Mutations in a minibinder against the Legionella flagellar basal body rod protein FlgB

Target sequence: MFEDNTIRLIKLGLDAALMRQTAIAANIANVNTPNYQTVEVIFEQQLANYDQNSNRGSVNFLELQPAIHTGDTAPALDDQIALGIKNATQFRTLIKGLNHKLAIMKMALHGNNQA

Starting binder sequence: PSEEETILIILYSVEEVRIILLINALKKAKKNSGDPKQRKLAQSVIDGLEAALEETKEEKAAV

Predicted starting complex, target first:
């Protein structure tokens, strides 16, 4: 099972998810700080553009990196909470999919041995 | 442990850290807030996140 690009995708997703949560946590912690500017993580999913241009090089895919940018708006607590939940839900869905896939592989191995 | 199992354990562990980051930030916002509506909202979300943290720990243990 050749997983090098899959592992790199997972690592990129982990870095982006952690950076977003860190930025959201900072915005939440400073919701009452005067003149605080929100911090955002920008993460582009180039897979759609990559397919459109037939540029399937892993270099383009691996060059996608999250970056932190300062916004001009003050943080609103309910907005930042909603972003934190969205970020957590997206990553949790990935984890559940991988966990389900592993469970299916374990069933196939044990079932084959019993048969 | 298999490579897939190790990856899943790491992913669950990262999710735990991410939930804790939000909890700690909300606790700080609550501590620094004089607005009862903000404090109540923060506490409500903290309670939900603590439940989600326990759920994540259970899923990790089942790997």
């Amino acid at each position: 099972m050749f997983e090098d690009n899959t592992i790199r995708l997972i690592k990129l997703g982990l870095d982006a998810a952690l950076m977003r949560q860190t930025a959201i946590a900072a915005n939440i912690a400073n919701v009452n700080t005067p003149n605080y500017q929100t911090v955002e993580v920008i993460f582009e999913q180039q897979l759609a553009n990559y397919d459109q241009n037939s540029n399937r090089g892993s270099v383009n895919f691996l060059e996608l990196q999250p970056a932190i940018h300062t916004g001009d708006t003050a943080p609103a607590l309910d907005d930042q909470i909603a972003l934190g939940i969205k970020n957590a839900t997206q990553f949790r869905t990935l984890i559940k999919g991988l966990n389900h896939k592993l469970a299916i592989m374990k069933m196939a191995l044990h079932g084959n041995n019993q048969a | 442990p298999s490579e897939e199992e190790t990856i899943l354990i790491i992913l669950y562990s990262v999710e735990e850290v991410r939930i804790i980051l939000l909890i700690n930030a909300l606790k700080k916002a609550k501590k620094n807030s004089g607005d009862p509506k903000q404090r109540k909202l923060a506490q409500s979300v903290i309670d939900g996140l603590e439940a989600a943290l326990e759920e994540t720990k259970e899923e990790k243990a089942a790997v």

The site is a largely hydrophobic, helical surface of FlgB, running from target Ile28 and Ile81, past Gln21 and Phe91, to Ile95, Leu98 and Leu102. The 63-residue binder lays its first helix along this surface, while its second helix reaches target Ile81, Asn32 and Arg92. All structures and binding outcomes described here come from computation, and none has been measured. Mutations are always in the binder, and each design is made from and compared with the best design so far.

1. With Glu15Met, Leu21His and Ala25Tyr, the binder is predicted to bind worse. No reliable complex emerges, so the new contacts are unknown. Binder Ala25 originally lies against target Ala25 and Ile28, where a tyrosine ring may not fit, although the other mutations could also contribute.

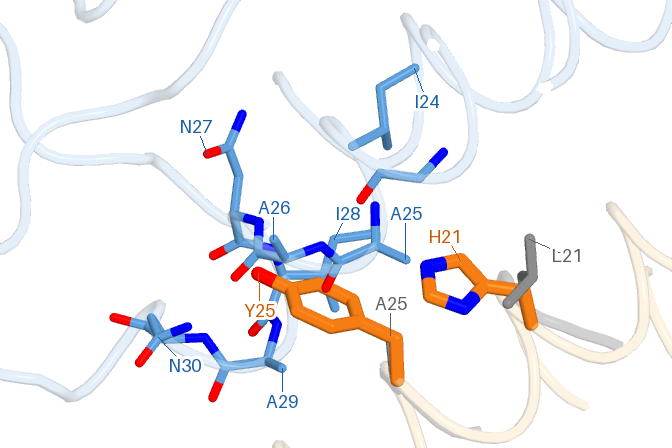
Ala25Tyr and Leu21His near target Thr22, Ala25 and Ile28, with the variant laid onto the earlier pose (old side chains gray, new ones orange, target residues blue). Each close-up shows one of several predicted models, with close polar atoms joined by dashes; the text counts only contacts that most of the models share.

2. Glu5Asp, Ile7Leu and Ala52Gly leave computed binding about the same. The shorter Asp5 gives up a salt bridge to target Lys106 and contact with target Leu102, while the other two positions were marginal already. That salt bridge appears dispensable. The starting design is retained.

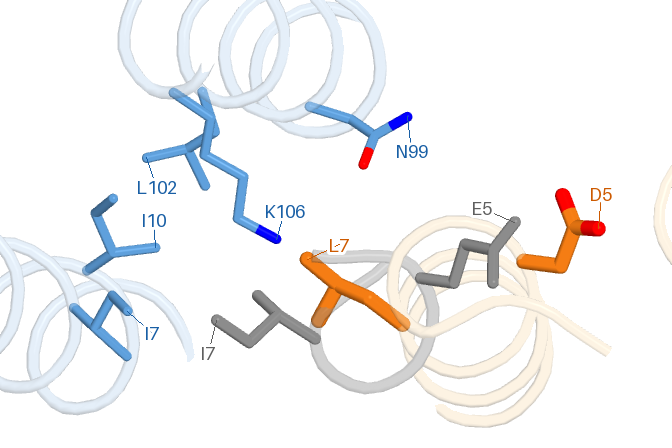
Ile7Leu and Glu5Asp with target Ile7, Ile10, Leu102 and Lys106.

3. Glu4Asn with Thr56Met is predicted to be deleterious. Asn4 touches target Leu102 instead of Met105, and Met56 rests against target Arg92 without the hydrogen bond that threonine made. Binder Leu11 also loses target Phe91. Either mutation could be responsible.

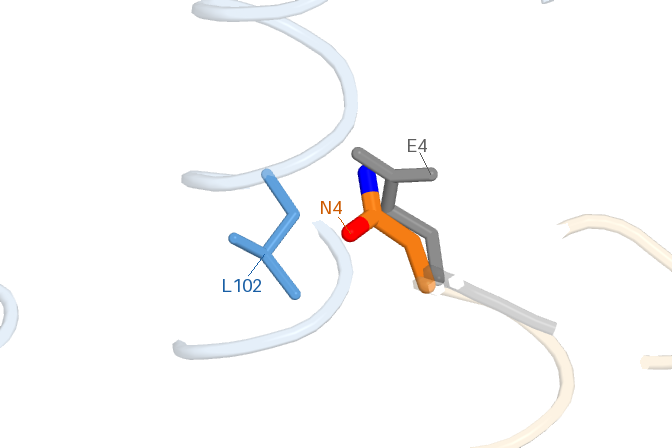
Glu4Asn beside target Leu102, with the old binder laid onto the new pose.

4. On introducing Leu11Val and Ala52Asp, the modelled interface improves. Val11 keeps target Leu14, Phe91 and Ile95 and exchanges Ile10 for Leu98, while binder Glu15 gains contact with target Ile95. Asp52 has no persistent partner, so the compact valine is the likelier cause, perhaps letting the helix settle more closely. This becomes the best design so far.

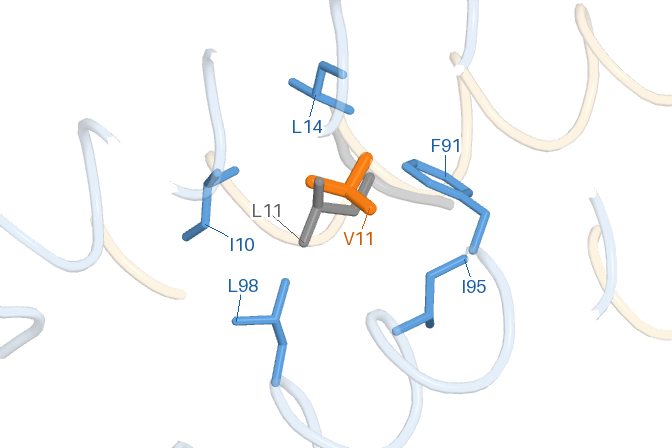
Leu11Val among target Ile10, Leu14, Phe91, Ile95 and Leu98.

5. Val11Leu, Glu15Leu and Leu26Ile send computed binding sharply down. The restored Leu11 lacks valine's contacts with target Phe91 and Leu98, and Leu15 cannot form the salt bridge that Glu15 now makes with target Arg92. Ile26 keeps the same partners as leucine. Binder Glu4 also loses the hydrogen bonds it has acquired to the backbone of target Met1 and Phe2.

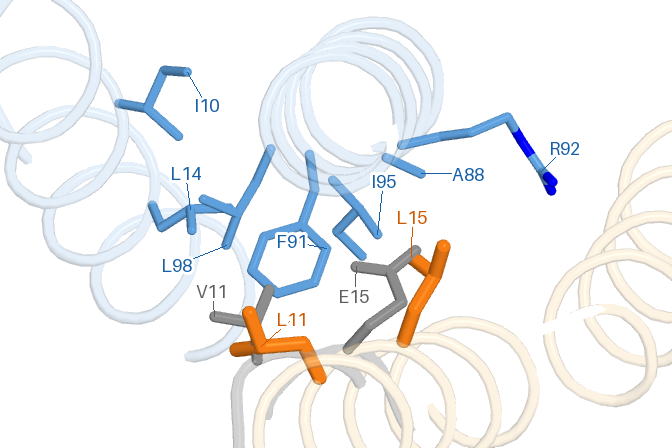
Val11Leu and Glu15Leu with target Leu14, Phe91, Arg92, Ile95 and Leu98.

6. Leu26Ile together with Leu41Tyr is predicted to be strongly damaging. Ile26 still meets target Ile28 and Ile81, and Tyr41 adds target Asp78 to its contact with Ile81. Binder Gln38 loses its hydrogen bond to target Asn32, but these modest changes do not readily explain so large a decline.

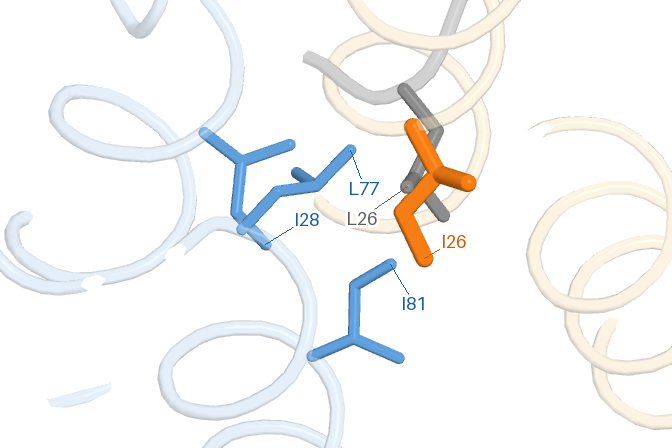
Leu26Ile with target Ile28, Leu77 and Ile81.

7. With Glu4Pro and Ser33Glu, the modelled interface deteriorates greatly. Proline cannot reproduce the hydrogen bonds from Glu4 to the backbone of target Met1 and Phe2, and touches only target Leu102. Binder Val11 and Arg18 lose contacts too. A new hydrogen bond from Glu33, in the binder's loop, to target Asn32 apparently does not compensate.

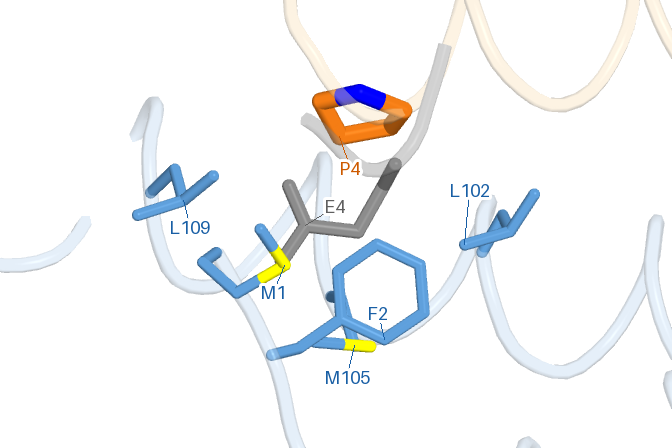
Glu4Pro with target Met1, Phe2, Leu102 and Met105.

8. Arg18Leu, Leu26Ile and Leu41Tyr are together predicted to be beneficial. Arg18 donated hydrogen bonds to the backbone of target Ala17 and Asn87. Leucine gives these up but keeps contact with target Ala17, Gln21 and Phe91 and adds target Leu18 and Ala88. Binder Leu21 and Leu22 gain contact with target Gln21 and Ile85, respectively. Only Arg18Leu distinguishes this from design 6, so it accounts for the difference, probably because a hydrophobic side chain suits this pocket better than a buried charge. All three mutations are carried forward in the new best design so far.

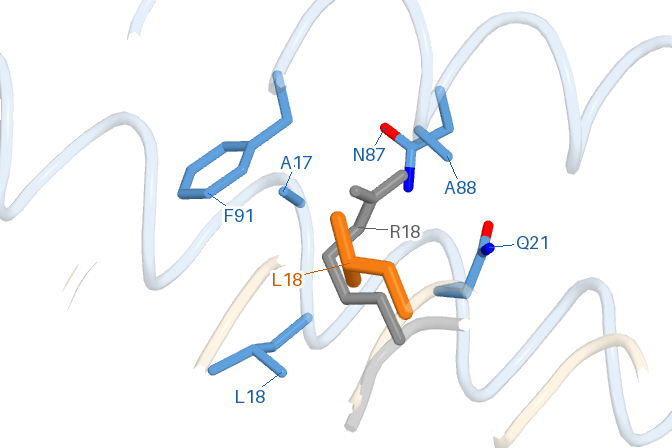
Arg18Leu among target Ala17, Leu18, Gln21, Asn87, Ala88 and Phe91.

9. The binder carrying Tyr12Glu and Leu18Asp is predicted to bind far worse. Glu12 loses tyrosine's contact with target Ile95 and its hydrogen bond to target Asn99. Asp18 forms a hydrogen bond to target Asn87 but no longer reaches target Ala17 or Leu18. Both mutations put charge against nonpolar surface, which is plausibly costly.

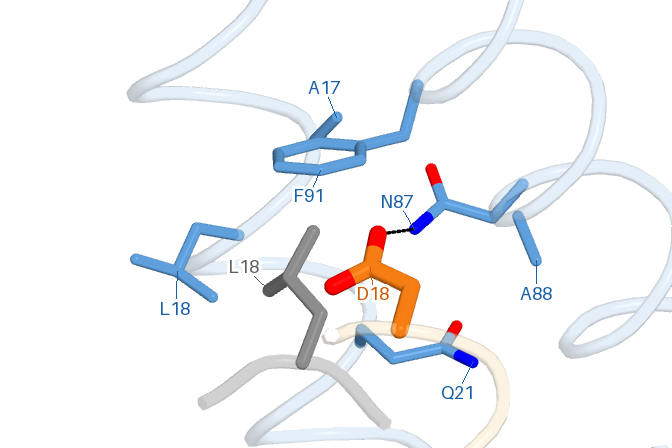
Leu18Asp with target Ala17, Leu18, Gln21, Asn87 and Phe91.

10. Computed binding goes down steeply with Leu18Asn, Asn32Phe and Val45Phe. The binder can no longer be placed with confidence. A polar amide may be a poor match for the pocket beside target Phe91, and Phe45 may crowd target Ile81, but the effects cannot be separated.

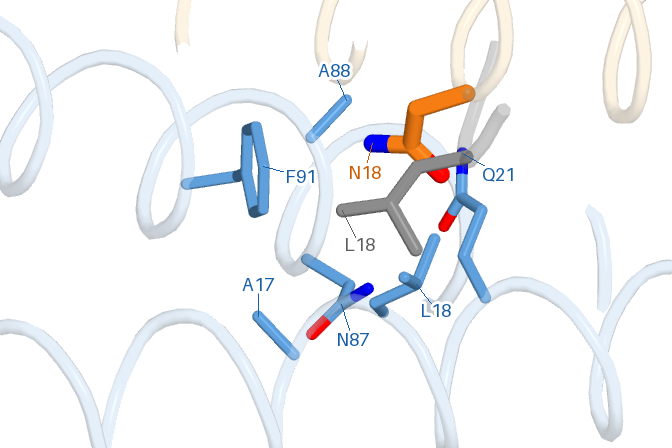
Leu18Asn with target Ala17, Leu18, Gln21, Ala88 and Phe91.

11. Glu4His and Val11Ala are predicted to be damaging. His4 lies against target Leu102 and no longer holds the target's N-terminus. Ala11 keeps target Ile95 but loses Phe91 and Leu98, which suggests that a methyl group is too small here. The hydrogen bond from binder Tyr12 to target Asn99 also disappears.

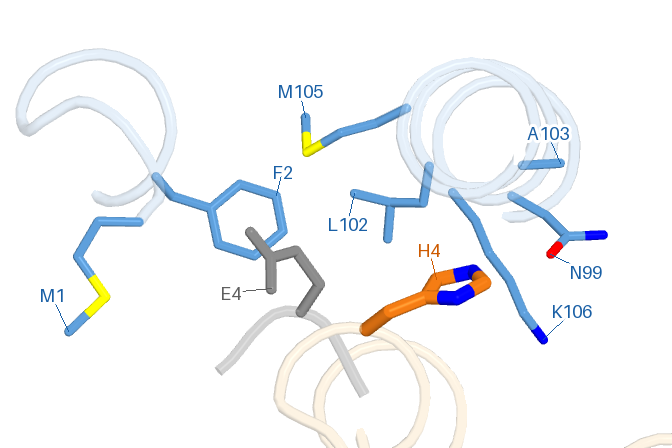
Glu4His with target Met1, Phe2, Leu102 and Met105.

12. For Val11Ile with Ile26Ala, computed binding goes down. Ile11 retains target Phe91 and Ile95 but, despite being larger, misses Leu98. Ala26 loses target Ile81 and only grazes Ile28. A poorer fit at position 11 and an underfilled space at position 26 may both contribute.

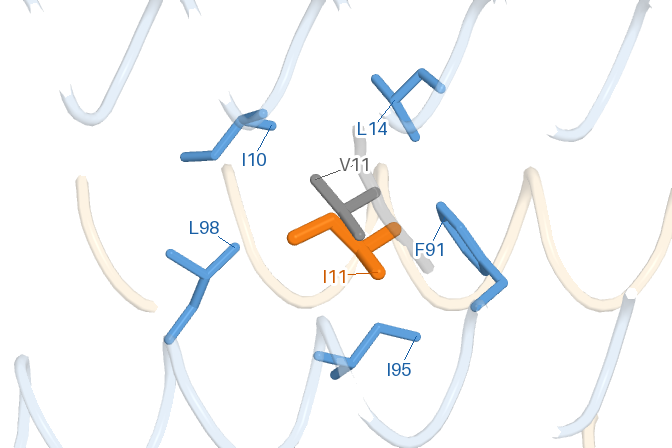
Val11Ile among target Leu14, Phe91, Ile95 and Leu98.

13. The modelled interface deteriorates with Val14Ile and Leu21Ile. Ile14 keeps target Leu14 and Phe91 but loses target Leu18, while Ile21 meets target Gln21 as leucine did. Binder Glu4 loses its hydrogen bonds to the target's N-terminus, hinting that even conservative changes can shift the helix.

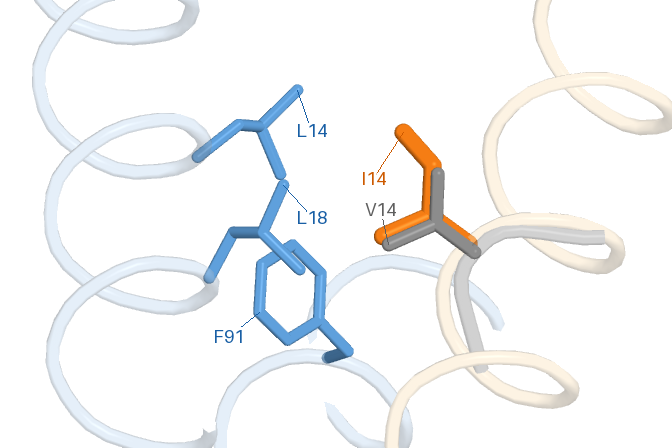
Val14Ile with target Leu14, Leu18 and Phe91.

14. Val14Gly, Ala25Leu and Tyr41Glu are predicted to be highly deleterious. The position of the binder becomes uncertain. Glycine removes a hydrophobic side chain and tends to destabilize helices, and Glu41 could be repelled by target Asp78. As in design 1, a larger residue at position 25 may crowd target Ala25 and Ile28.

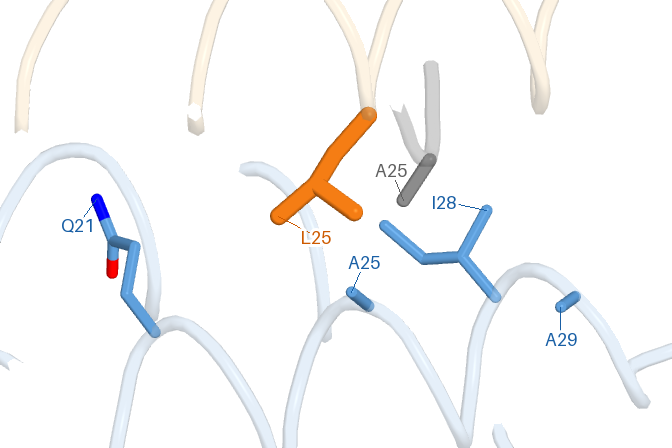
Ala25Leu near target Gln21, Ala25, Ile28 and Ala29.

15. Glu16Met, Leu22Glu and Ile26Leu are predicted to be neutral overall. Position 16 has no lasting target contact before or after. Glu22 keeps target Gly84, trades Gln21 for Ile28 and forms a hydrogen bond to the backbone of target Ile85, possibly offsetting lost hydrophobic contact. Leu26 has the same partners as isoleucine. The mutations are not carried forward.

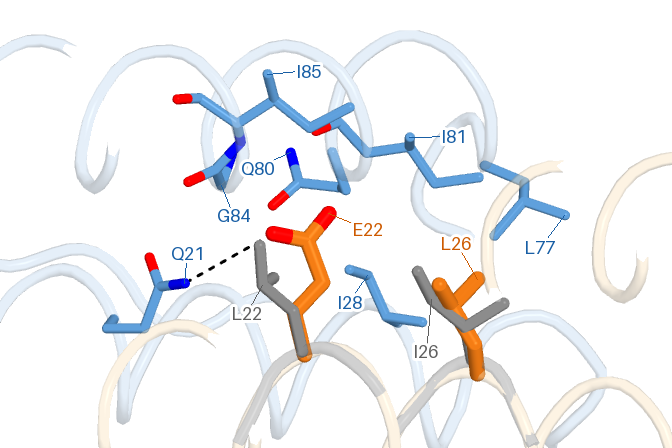
Leu22Glu and Ile26Leu with target Gln21, Ile28, Ile81, Gly84 and Ile85.

16. Glu3Met with Val45Ile is predicted to be tolerated, with essentially no change. Position 3 contributes little with either side chain, and Ile45 rests on target Ile81 as valine did, so there seems to be room for an extra carbon. Design 8 remains the best design so far.

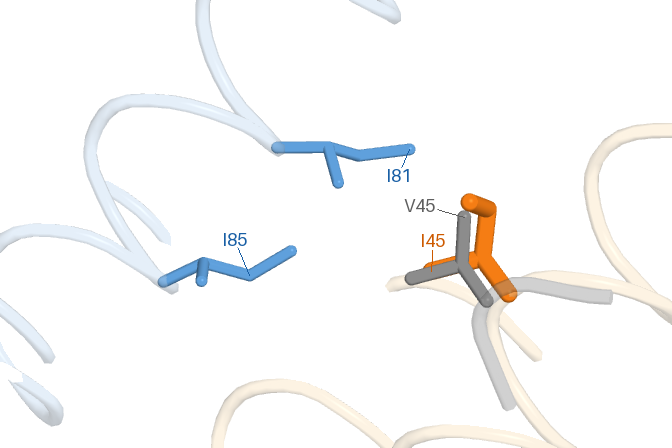
Val45Ile beside target Ile81 and Ile85.

17. With Glu5Asp, Leu8Gln and Gln38Asn, the binder is predicted to bind worse. Gln8 gains a hydrogen bond to target Asn99 but loses leucine's contact with target Leu98. The shorter Asn38 reaches neither target Asn32 nor Leu77. Because Glu5Asp was tolerated in design 2, the other two mutations are the likelier causes.

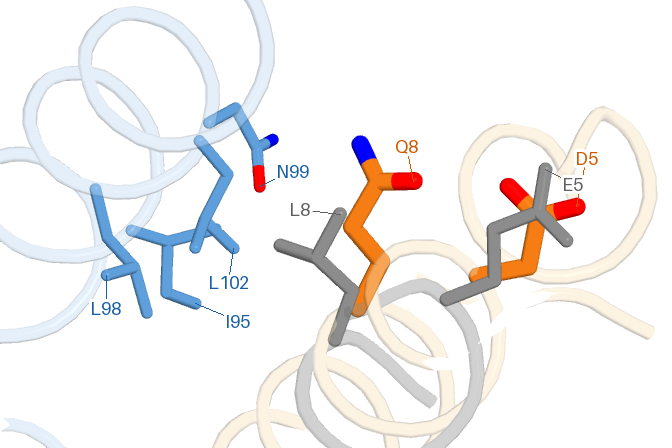
Leu8Gln and Glu5Asp with target Ile95, Leu98, Asn99 and Leu102.

18. Ile26Arg, Val45Ala and Glu59Gln lower computed binding greatly. No dependable binding arrangement is found. Arg26 would bring charge to target Ile28 and Ile81, Ala45 would cover less of target Ile81, and Gln59 cannot keep the salt bridge to target Arg92. Their individual shares are unknown.

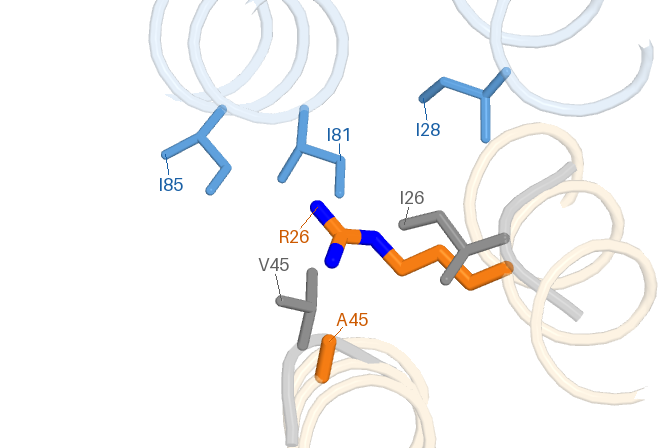
Ile26Arg and Val45Ala near target Ile28, Ile81 and Ile85.

Design 8 is the best overall. It carries Leu11Val, Arg18Leu, Leu26Ile, Leu41Tyr and Ala52Asp, has a confidently modelled interface, and is predicted to bind far better than the starting design.

Final binder sequence: PSEEETILIIVYSVEEVLIILLINAIKKAKKNSGDPKQRKYAQSVIDGLEADLEETKEEKAAV

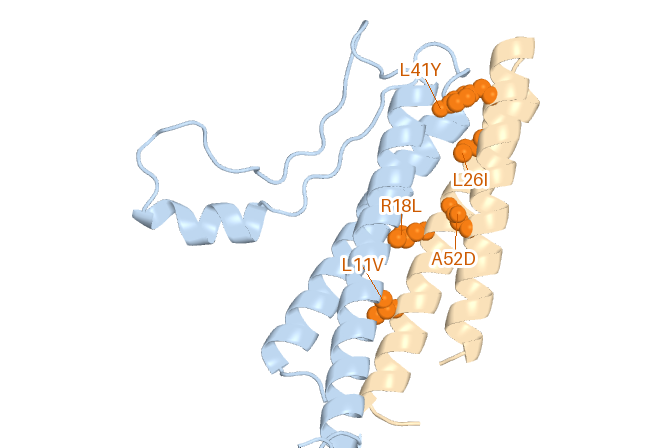
The final complex, with the target pale blue, the binder pale orange and side chains that differ from the start as orange spheres.

Against FlgB, the predictions favor a helix with a continuous stripe of closely fitted hydrophobic side chains. The clearest preference is for leucine at binder position 18, among target Ala17, Leu18, Gln21, Ala88 and Phe91. Other preferences are inferred from combined mutations. Valine suits binder positions 11 and 14, flanking target Phe91, while binder Leu8 and Tyr12 cover target Leu98 and Ile95. Near target Ile28 and Ile81, the predictions favor alanine at binder position 25, leucine or isoleucine at 26, and valine or isoleucine at 45.

Polar contacts appear worth keeping at the margins: binder Glu4 with the target's N-terminal backbone, binder Gln38 with target Asn32, and binder Thr56 and Glu59 with target Arg92. Binder positions 3, 5 and 16 seem permissive, and position 22 can accept glutamate. The predictions argue against polar or charged residues at binder position 18, bulk at 25, larger or smaller replacements for the valines at 11 and 14, and giving up central hydrophobic contact to gain a hydrogen bond.